# Shaping a nanobody interface on Naegleria eIF4E

A protein surface that mixes greasy and polar groups makes competing demands on a binder: nonpolar side chains must be covered closely, while the charges and backbone groups beside them still need partners. Such a site, built from helices and adjoining loops, is found on eukaryotic translation initiation factor 4E (eIF4E) from Naegleria. The binder here is a 122-residue nanobody. Every structure and effect described is a computed prediction, not a measurement.

Target sequence: MSNPTDTENHTTQSPWTLWYHSPRSKINEQNYKAFFTKVKTFNTVEDFWRLFNNVRSPSCLPIGTTYYLMRDGIKPEWEDPQCINGGEMVFSFTKKSRQEADQWWLFSCIMCIGENFIGLGNNICGCIVANRKSMIRISFWLATDEEEYVKRLEDQCKSVFEILSAGSTLFKFDFRSFRANLSKIQDHKE

Starting nanobody: QVQLVESGGGSVQAGGSLRLSCAASGSLSSTDPMGWYRQAPGKQRELVAAIVGRFFTNYADFVKGRFTISRDNAKNTVYLQMNSLKPEDTAVYYCKANKLSASPEKESQKYWGQGTQVTVSS

The two are predicted to dock like this:
């Protein structure tokens, strides 16, 4: 079955960029650009694995650190025009669930770069993992906030993860529309 | 409706190899995750290997590089190549598929095969 010449790179549907944000011990007037580091843009599955195997897992990062895996051309900020009218689906893991969080992060990356959702991939802007004091949060950022879309995404995520993790673990998720952030900005100007 | 039919089980001496096949009838796509599970007598069913698409795989720790999962989407079939078999690999091996739903009103469907016996003699 194997082809001895099957050594070709496997191109992703679109390029992806890994971003890294690490908190600084002090905040000053010129820290904004230092908050984000573009680690690498890649467009092959092989380069994804090369990158993934050479960065630290989310659970081993300093608290406050965030990885953003974004479709190339989308900035790692919710205000990006491709995200601003959408939202995020957030999965939260306690620190007792570090292995599950790291597996879920890998799963999220794979589903993005492989376009492995049925009928949903064109609204996936990226996936994000944030290591925080009490929890690890993993999100999909979406171009849409339609409830039916979110329900399909949740079902597909749980179904794929169930097989990949050998577990039937119920994960609590939240959905947060980025439009709610716009409303708060408008209220603040009053 | 999806049906999963396993084949390729049997008896083999320790150190030997077997190749299991799981043929799916009905409509599965390469995005529908599939996996191999096993259950030894008196034990809980456990994951052996899982695959999404052609390239995204996960293996149980006990596999230790001895088994390889692969998928032929044209034949709608998933394989488990088992090498360096040990007596502790003796179990019934089950194929599983989760058919993802494109409908917001219907959850993804789970399908199991009937199982195939693998027996590894000392």

Residues are numbered sequentially along each chain, without an antibody numbering scheme. Each round mutates the parent, the best design so far, which is replaced only when a variant ranks better.

Initially, CDR1 lies against the target's Asn116, Ile118, Val160 and Ile163. CDR2 reaches the helix carrying Ile110 and Ile113, and CDR3 follows the target from Glu148 to Ile163.

## CDR1 and the neighbouring CDR3

Round 1 mutates Gly35 to Phe in CDR1, and computed binding drops sharply. The glycine only grazes the target's Ile163, and the variant cannot be placed with confidence. There may be no room here for a ring.

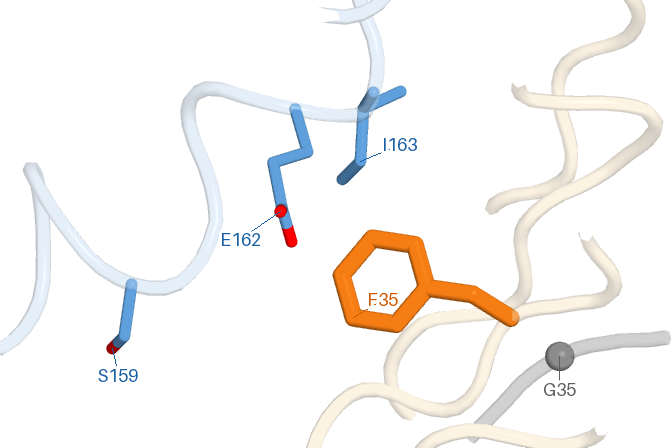
Gly35 to Phe near the target's Ser159, Glu162 and Ile163, with the old side chain gray, the new one orange and target residues blue. Here and below, any dashes link polar atoms that lie close in one sampled model; the description keeps to bonds found in a majority of the models.

In round 2, Thr31 to Ile, also in CDR1, ranks worse. Threonine rests against the target's Asn116 and Ile118, whereas isoleucine yields no reliable binding geometry. A purely nonpolar side chain may suit this partly polar loop poorly.

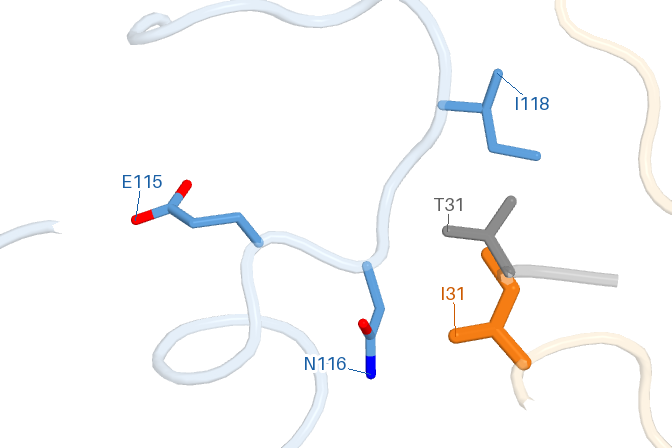
Thr31 to Ile beside the target's Glu115, Asn116 and Ile118.

Round 3 tries Leu100 to Phe in CDR3, and computed binding goes down. Leucine nestles among the target's Ile118, Gln156 and Val160. Phenylalanine keeps Gln156 but trades the hydrophobic partners for Ser159, suggesting that a flat ring fits less well.

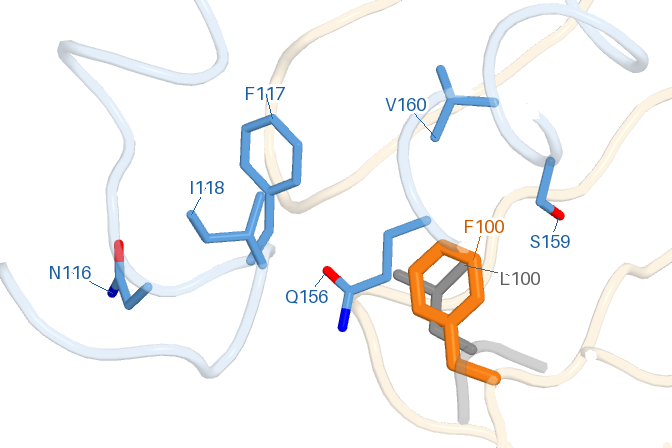
Leu100 to Phe among the target's Ile118, Gln156, Ser159 and Val160.

Round 4 combines Gly35 to Arg in CDR1 with Lys110 to Asp in CDR3, and ranks far worse. No dependable pose emerges. Aspartate would replace lysine's salt bridge to the target's Glu162 with repulsion, while arginine adds bulk near Ile163. Either could be responsible.

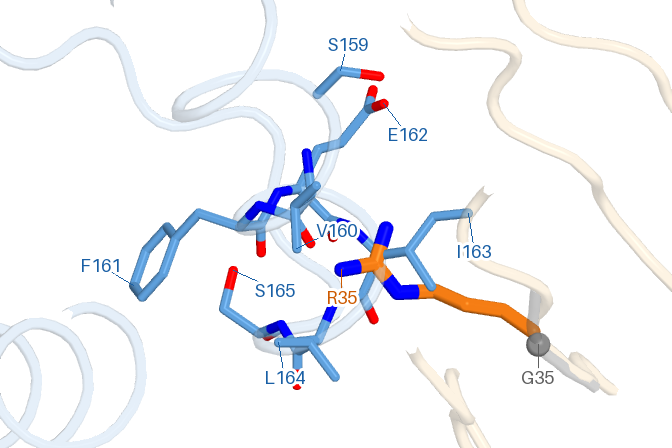
Gly35 to Arg, laid onto the parent's pose, near the target's Glu162, Ile163 and Leu164.

With Leu100 to Trp in round 5, computed binding falls steeply. Leucine's fit against the target's Ile118, Gln156 and Val160 gives way to an uncertain pose. Alongside the phenylalanine result, this implies that larger aromatic side chains are poorly accommodated.

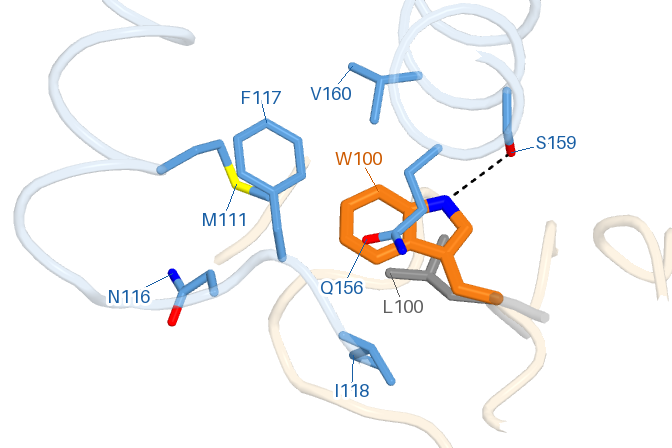
Leu100 to Trp near the target's Ile118, Gln156 and Val160.

Round 6 introduces Thr31 to Lys, and computed binding goes up. Lysine retains threonine's contact with the target's Asn116 and Ile118 and adds a hydrogen bond to the backbone of Glu115. Its long stem and polar tip plausibly serve both sides of this loop's chemistry, as isoleucine cannot. Lys31 is carried forward.

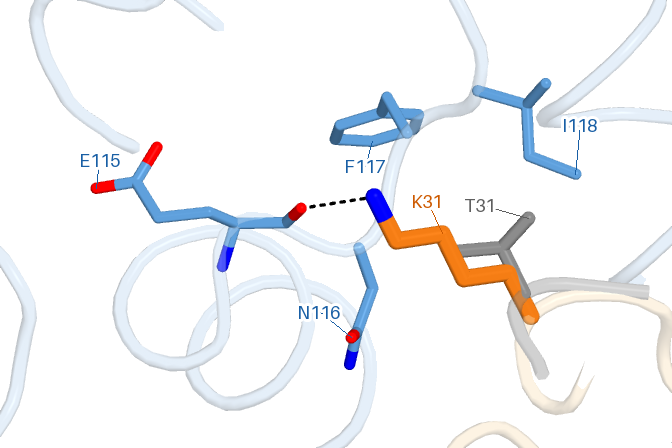
Thr31 to Lys beside the target's Glu115, Asn116, Phe117 and Ile118.

In round 7, the CDR3 pair Leu100 to Ile and Ser101 to Leu ranks much worse. Isoleucine holds the target's Ile118 and Gln156 but exchanges Val160 for Ser159. Position 101 loses its backbone hydrogen bond to Gln156 and merely brushes Asp155. The loop may have shifted, though neither mutation can be singled out.

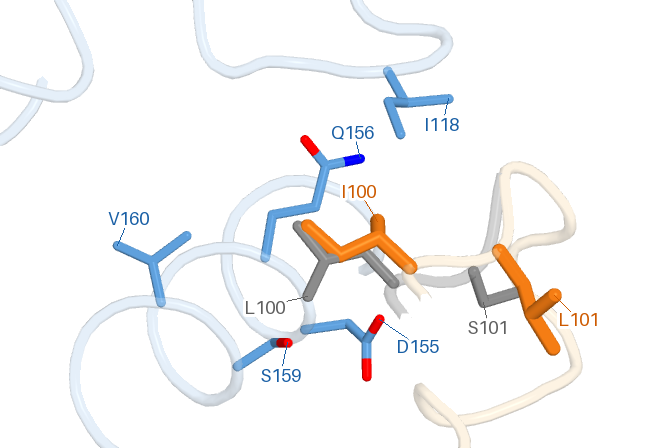
Leu100 to Ile and Ser101 to Leu near the target's Ile118, Asp155, Gln156 and Val160.

## CDR2 and the flanks of the site

Round 8 changes Gly53 to Ile in CDR2, lowering computed binding. Isoleucine leans on the target's Asn116, which glycine hardly reaches, and the binder's Ser108 gains a hydrogen bond to Ser159. However, the binder's Phe55, Lys96 and Leu100 lose contact with His10, Ile163 and Val160, respectively. The added bulk seems to unsettle the wider fit.

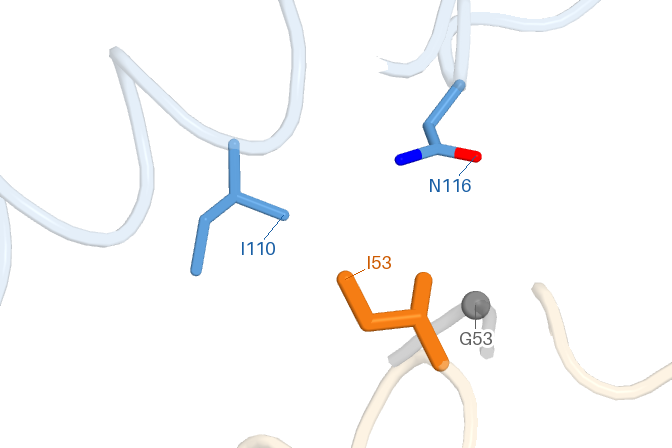
Gly53 to Ile near the target's Ile110 and Asn116.

Round 9 pairs Met34 to Ile in CDR1 with Lys110 to Arg in CDR3, and the variant ranks better. Position 34 still only skims the target's Ile163, and arginine preserves lysine's packing and salt bridge with Glu162. The binder's Lys31 gains a hydrogen bond from its backbone to Asn116. These contacts do not reveal which mutation helps, and both enter the parent.

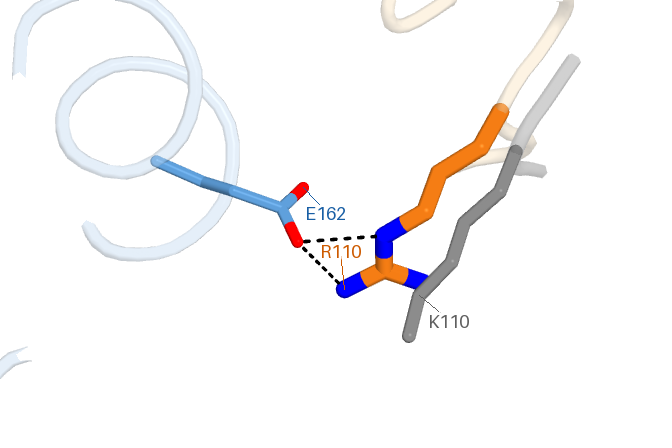
Lys110 to Arg beside the target's Glu162.

Computed binding rises in round 10 with Val52 to Leu in CDR2. In the parent, valine lies against the target's Leu164, while the longer leucine also reaches Asn116 and Val160, probably filling spare space. The binder's Phe55 leaves His10 for Ile110, Ile113 and Gly114, as its neighbour Phe56 releases Val45 and Ile113. Leu52 is kept.

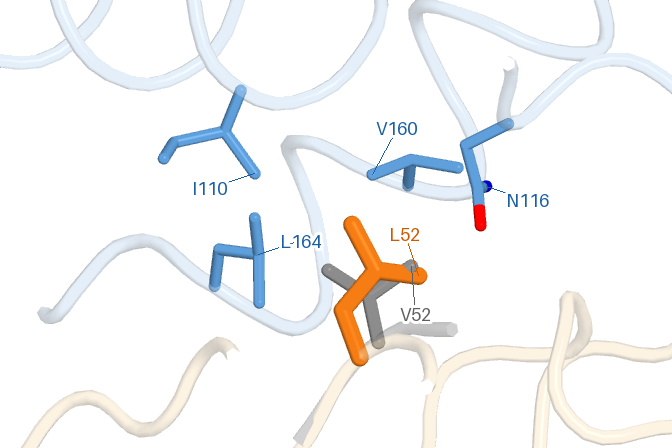
Val52 to Leu among the target's Ile110, Asn116, Val160 and Leu164.

Round 11 makes Phe55 to Asn and Phe56 to Met in CDR2, and computed binding plunges. Phe55 covers the target's Val45, Ile110, Ile113 and Gly114, but asparagine finds no lasting contact. Phe56 sits among Trp49, Leu106, Phe107, Ile110 and Leu164, of which methionine retains only Phe107 and Ile110. Together, the mutations appear to leave much of a hydrophobic patch uncovered.

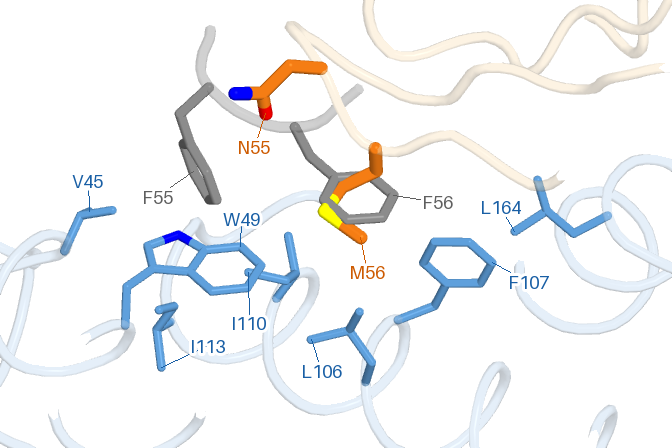
Phe55 to Asn and Phe56 to Met near the target's Val45, Trp49, Phe107, Ile110 and Ile113.

## The charged edge along CDR3

In round 12, Lys96 to Gln ranks worse. Glutamine still lies against the target's Ile163 but lacks lysine's salt bridge to Glu162. Since the packing survives, the positive charge is probably what matters.

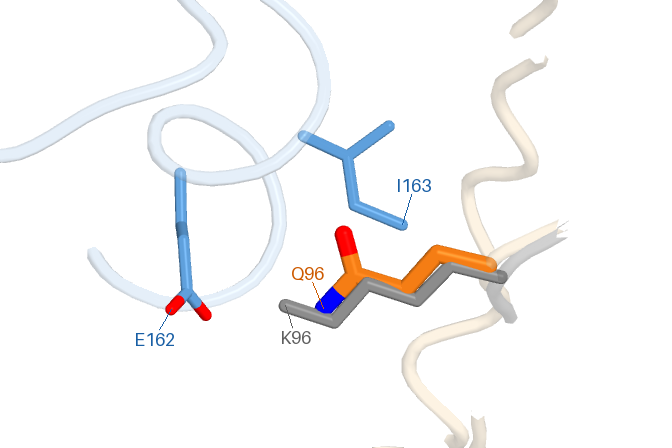
Lys96 to Gln beside the target's Glu162 and Ile163.

Ser103 to Asp, in round 13, leaves computed binding essentially unchanged. Serine scarcely meets the target's Arg152, and aspartate hydrogen-bonds to it through the backbone, without a salt bridge. The binder's Lys106 gains a similar bond, while Ala102 loses its own and Pro104 slips off Arg152. The exchanges seem to cancel, and the parent keeps Ser103.

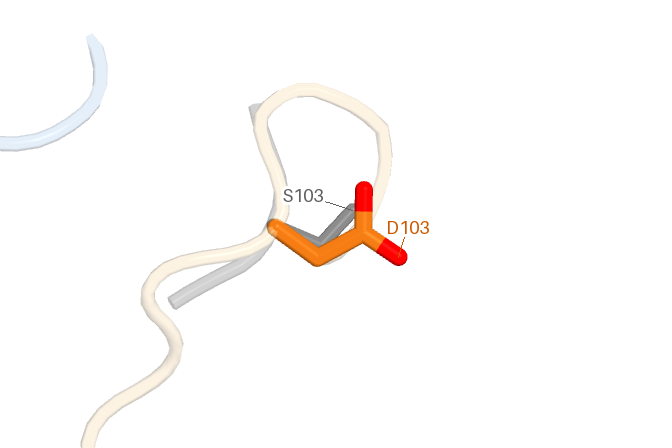
Ser103 to Asp, with no target residue close enough to be drawn.

## The hydrophobic face under CDR1 and CDR2

Round 14 mutates Pro33 to Thr in CDR1, and the design ranks far worse. Proline touches the target's Val160 and Ile163, threonine only Ile163. The binder's Lys31 also loses its hold on Asn116, and Ala50 parts from Ile163. Proline's compact, rigid ring may position the surrounding loop.

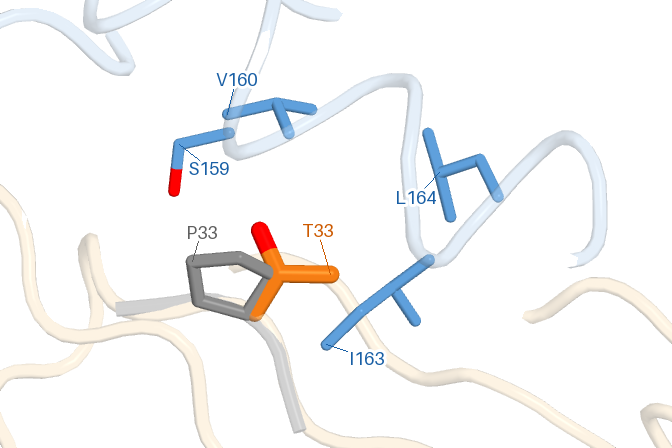
Pro33 to Thr near the target's Val160, Ile163 and Leu164.

Phe56 to Val in round 15 brings a large fall in computed binding. Valine keeps the target's Trp49, Leu106, Phe107 and Ile110 but misses Leu164. The binder's Phe55 loses Ile110 and Ile113, and Lys31 loses a hydrogen bond to the Phe117 backbone. A small side chain apparently cannot fill this pocket and support its neighbours.

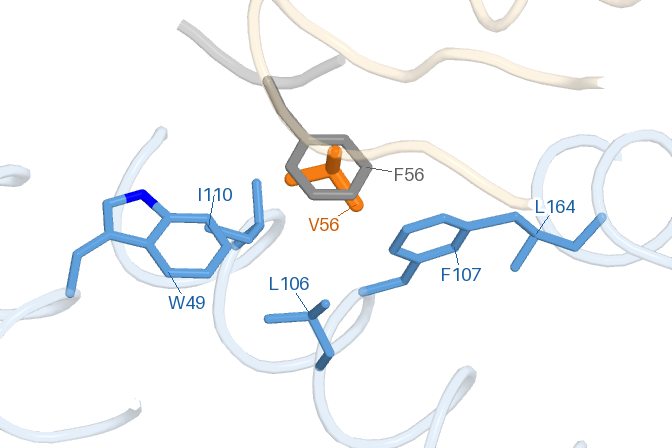
Phe56 to Val among the target's Trp49, Leu106, Phe107, Ile110 and Leu164.

Round 16 tests Pro33 to Phe, and computed binding goes down heavily. The ring adds the target's Phe107 and Met111 to proline's partners, and the binder's Tyr37, Phe55 and Phe56 pick up Ala166, His10 and Val45, respectively. Yet the binder's Lys31 loses its hydrogen bonds to Asn116 and Phe117, and Leu47 leaves Ala166. As with threonine, removing proline seems to dislodge CDR1, which extra packing does not offset.

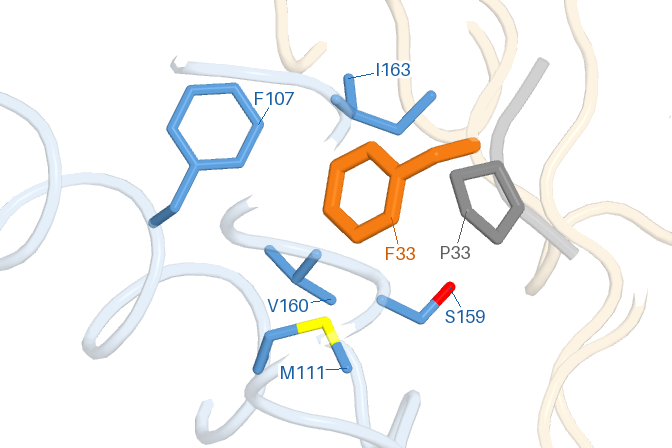
Pro33 to Phe near the target's Phe107, Met111, Val160 and Ile163.

In round 17, Phe56 to Met alone ranks worse. Methionine keeps the target's Leu106, Phe107, Ile110 and Leu164 but misses Trp49, and the binder's Phe55 loses Ile113. Methionine probably fills the pocket better than valine and less well than phenylalanine. The steeper fall in round 11 suggests that Phe55 to Asn carries a cost of its own.

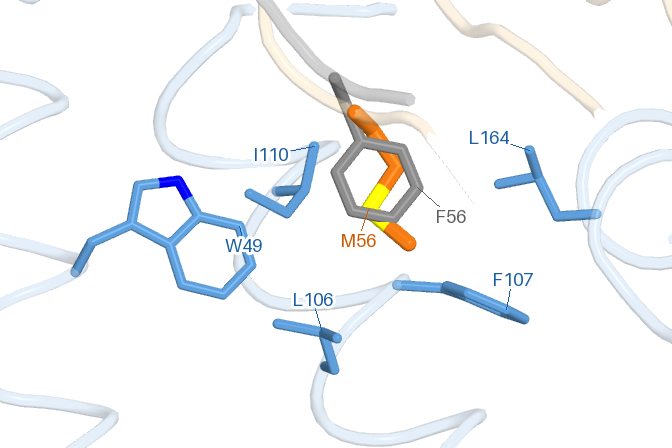
Phe56 to Met among the target's Trp49, Leu106, Phe107, Ile110 and Leu164.

## What the target favors

The best design is the one from round 10, carrying Thr31 to Lys, Met34 to Ile, Val52 to Leu and Lys110 to Arg. It ranks far better than the start, and its interface is predicted with confidence.

Final nanobody: QVQLVESGGGSVQAGGSLRLSCAASGSLSSKDPIGWYRQAPGKQRELVAAILGRFFTNYADFVKGRFTISRDNAKNTVYLQMNSLKPEDTAVYYCKANKLSASPEKESQRYWGQGTQVTVSS

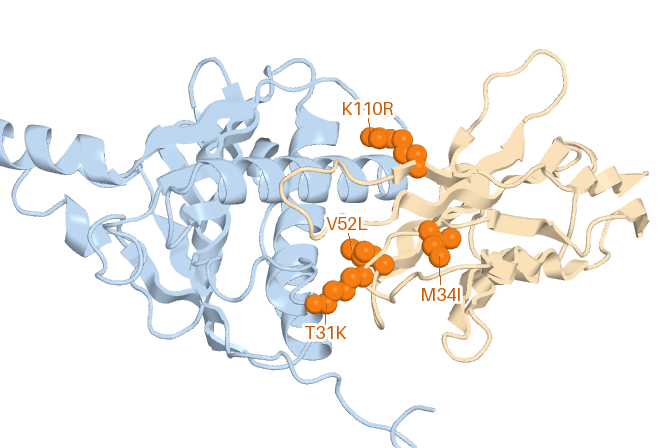
The final complex, with the target pale blue, the binder pale orange and side chains that differ from the start as orange spheres.

The predictions favor a closely fitted hydrophobic centre. On the binder, this means phenylalanines at 55 and 56 over the target's patch around Trp49, Phe107, Ile110 and Ile113, leucine at 52 reaching Val160 and Leu164, proline at 33 against Val160 and Ile163, and leucine at 100 between Ile118 and Val160.

Around that centre, they favor lysine at binder position 31 for the backbone of the target's Glu115 to Phe117 loop, and positive charges at 96 and, less certainly, 110 facing Glu162. The binder's Asn58, Asn98 and Ser108 supply hydrogen bonds in both the starting and final designs, although their importance is untested.

The predictions argue against bulk at binder glycines 35 and 53, aromatic rings at 100, replacing Pro33, shrinking either CDR2 phenylalanine, and removing positive charge near the target's Glu162. A new contact appears worthwhile only when the rest of the interface stays well seated.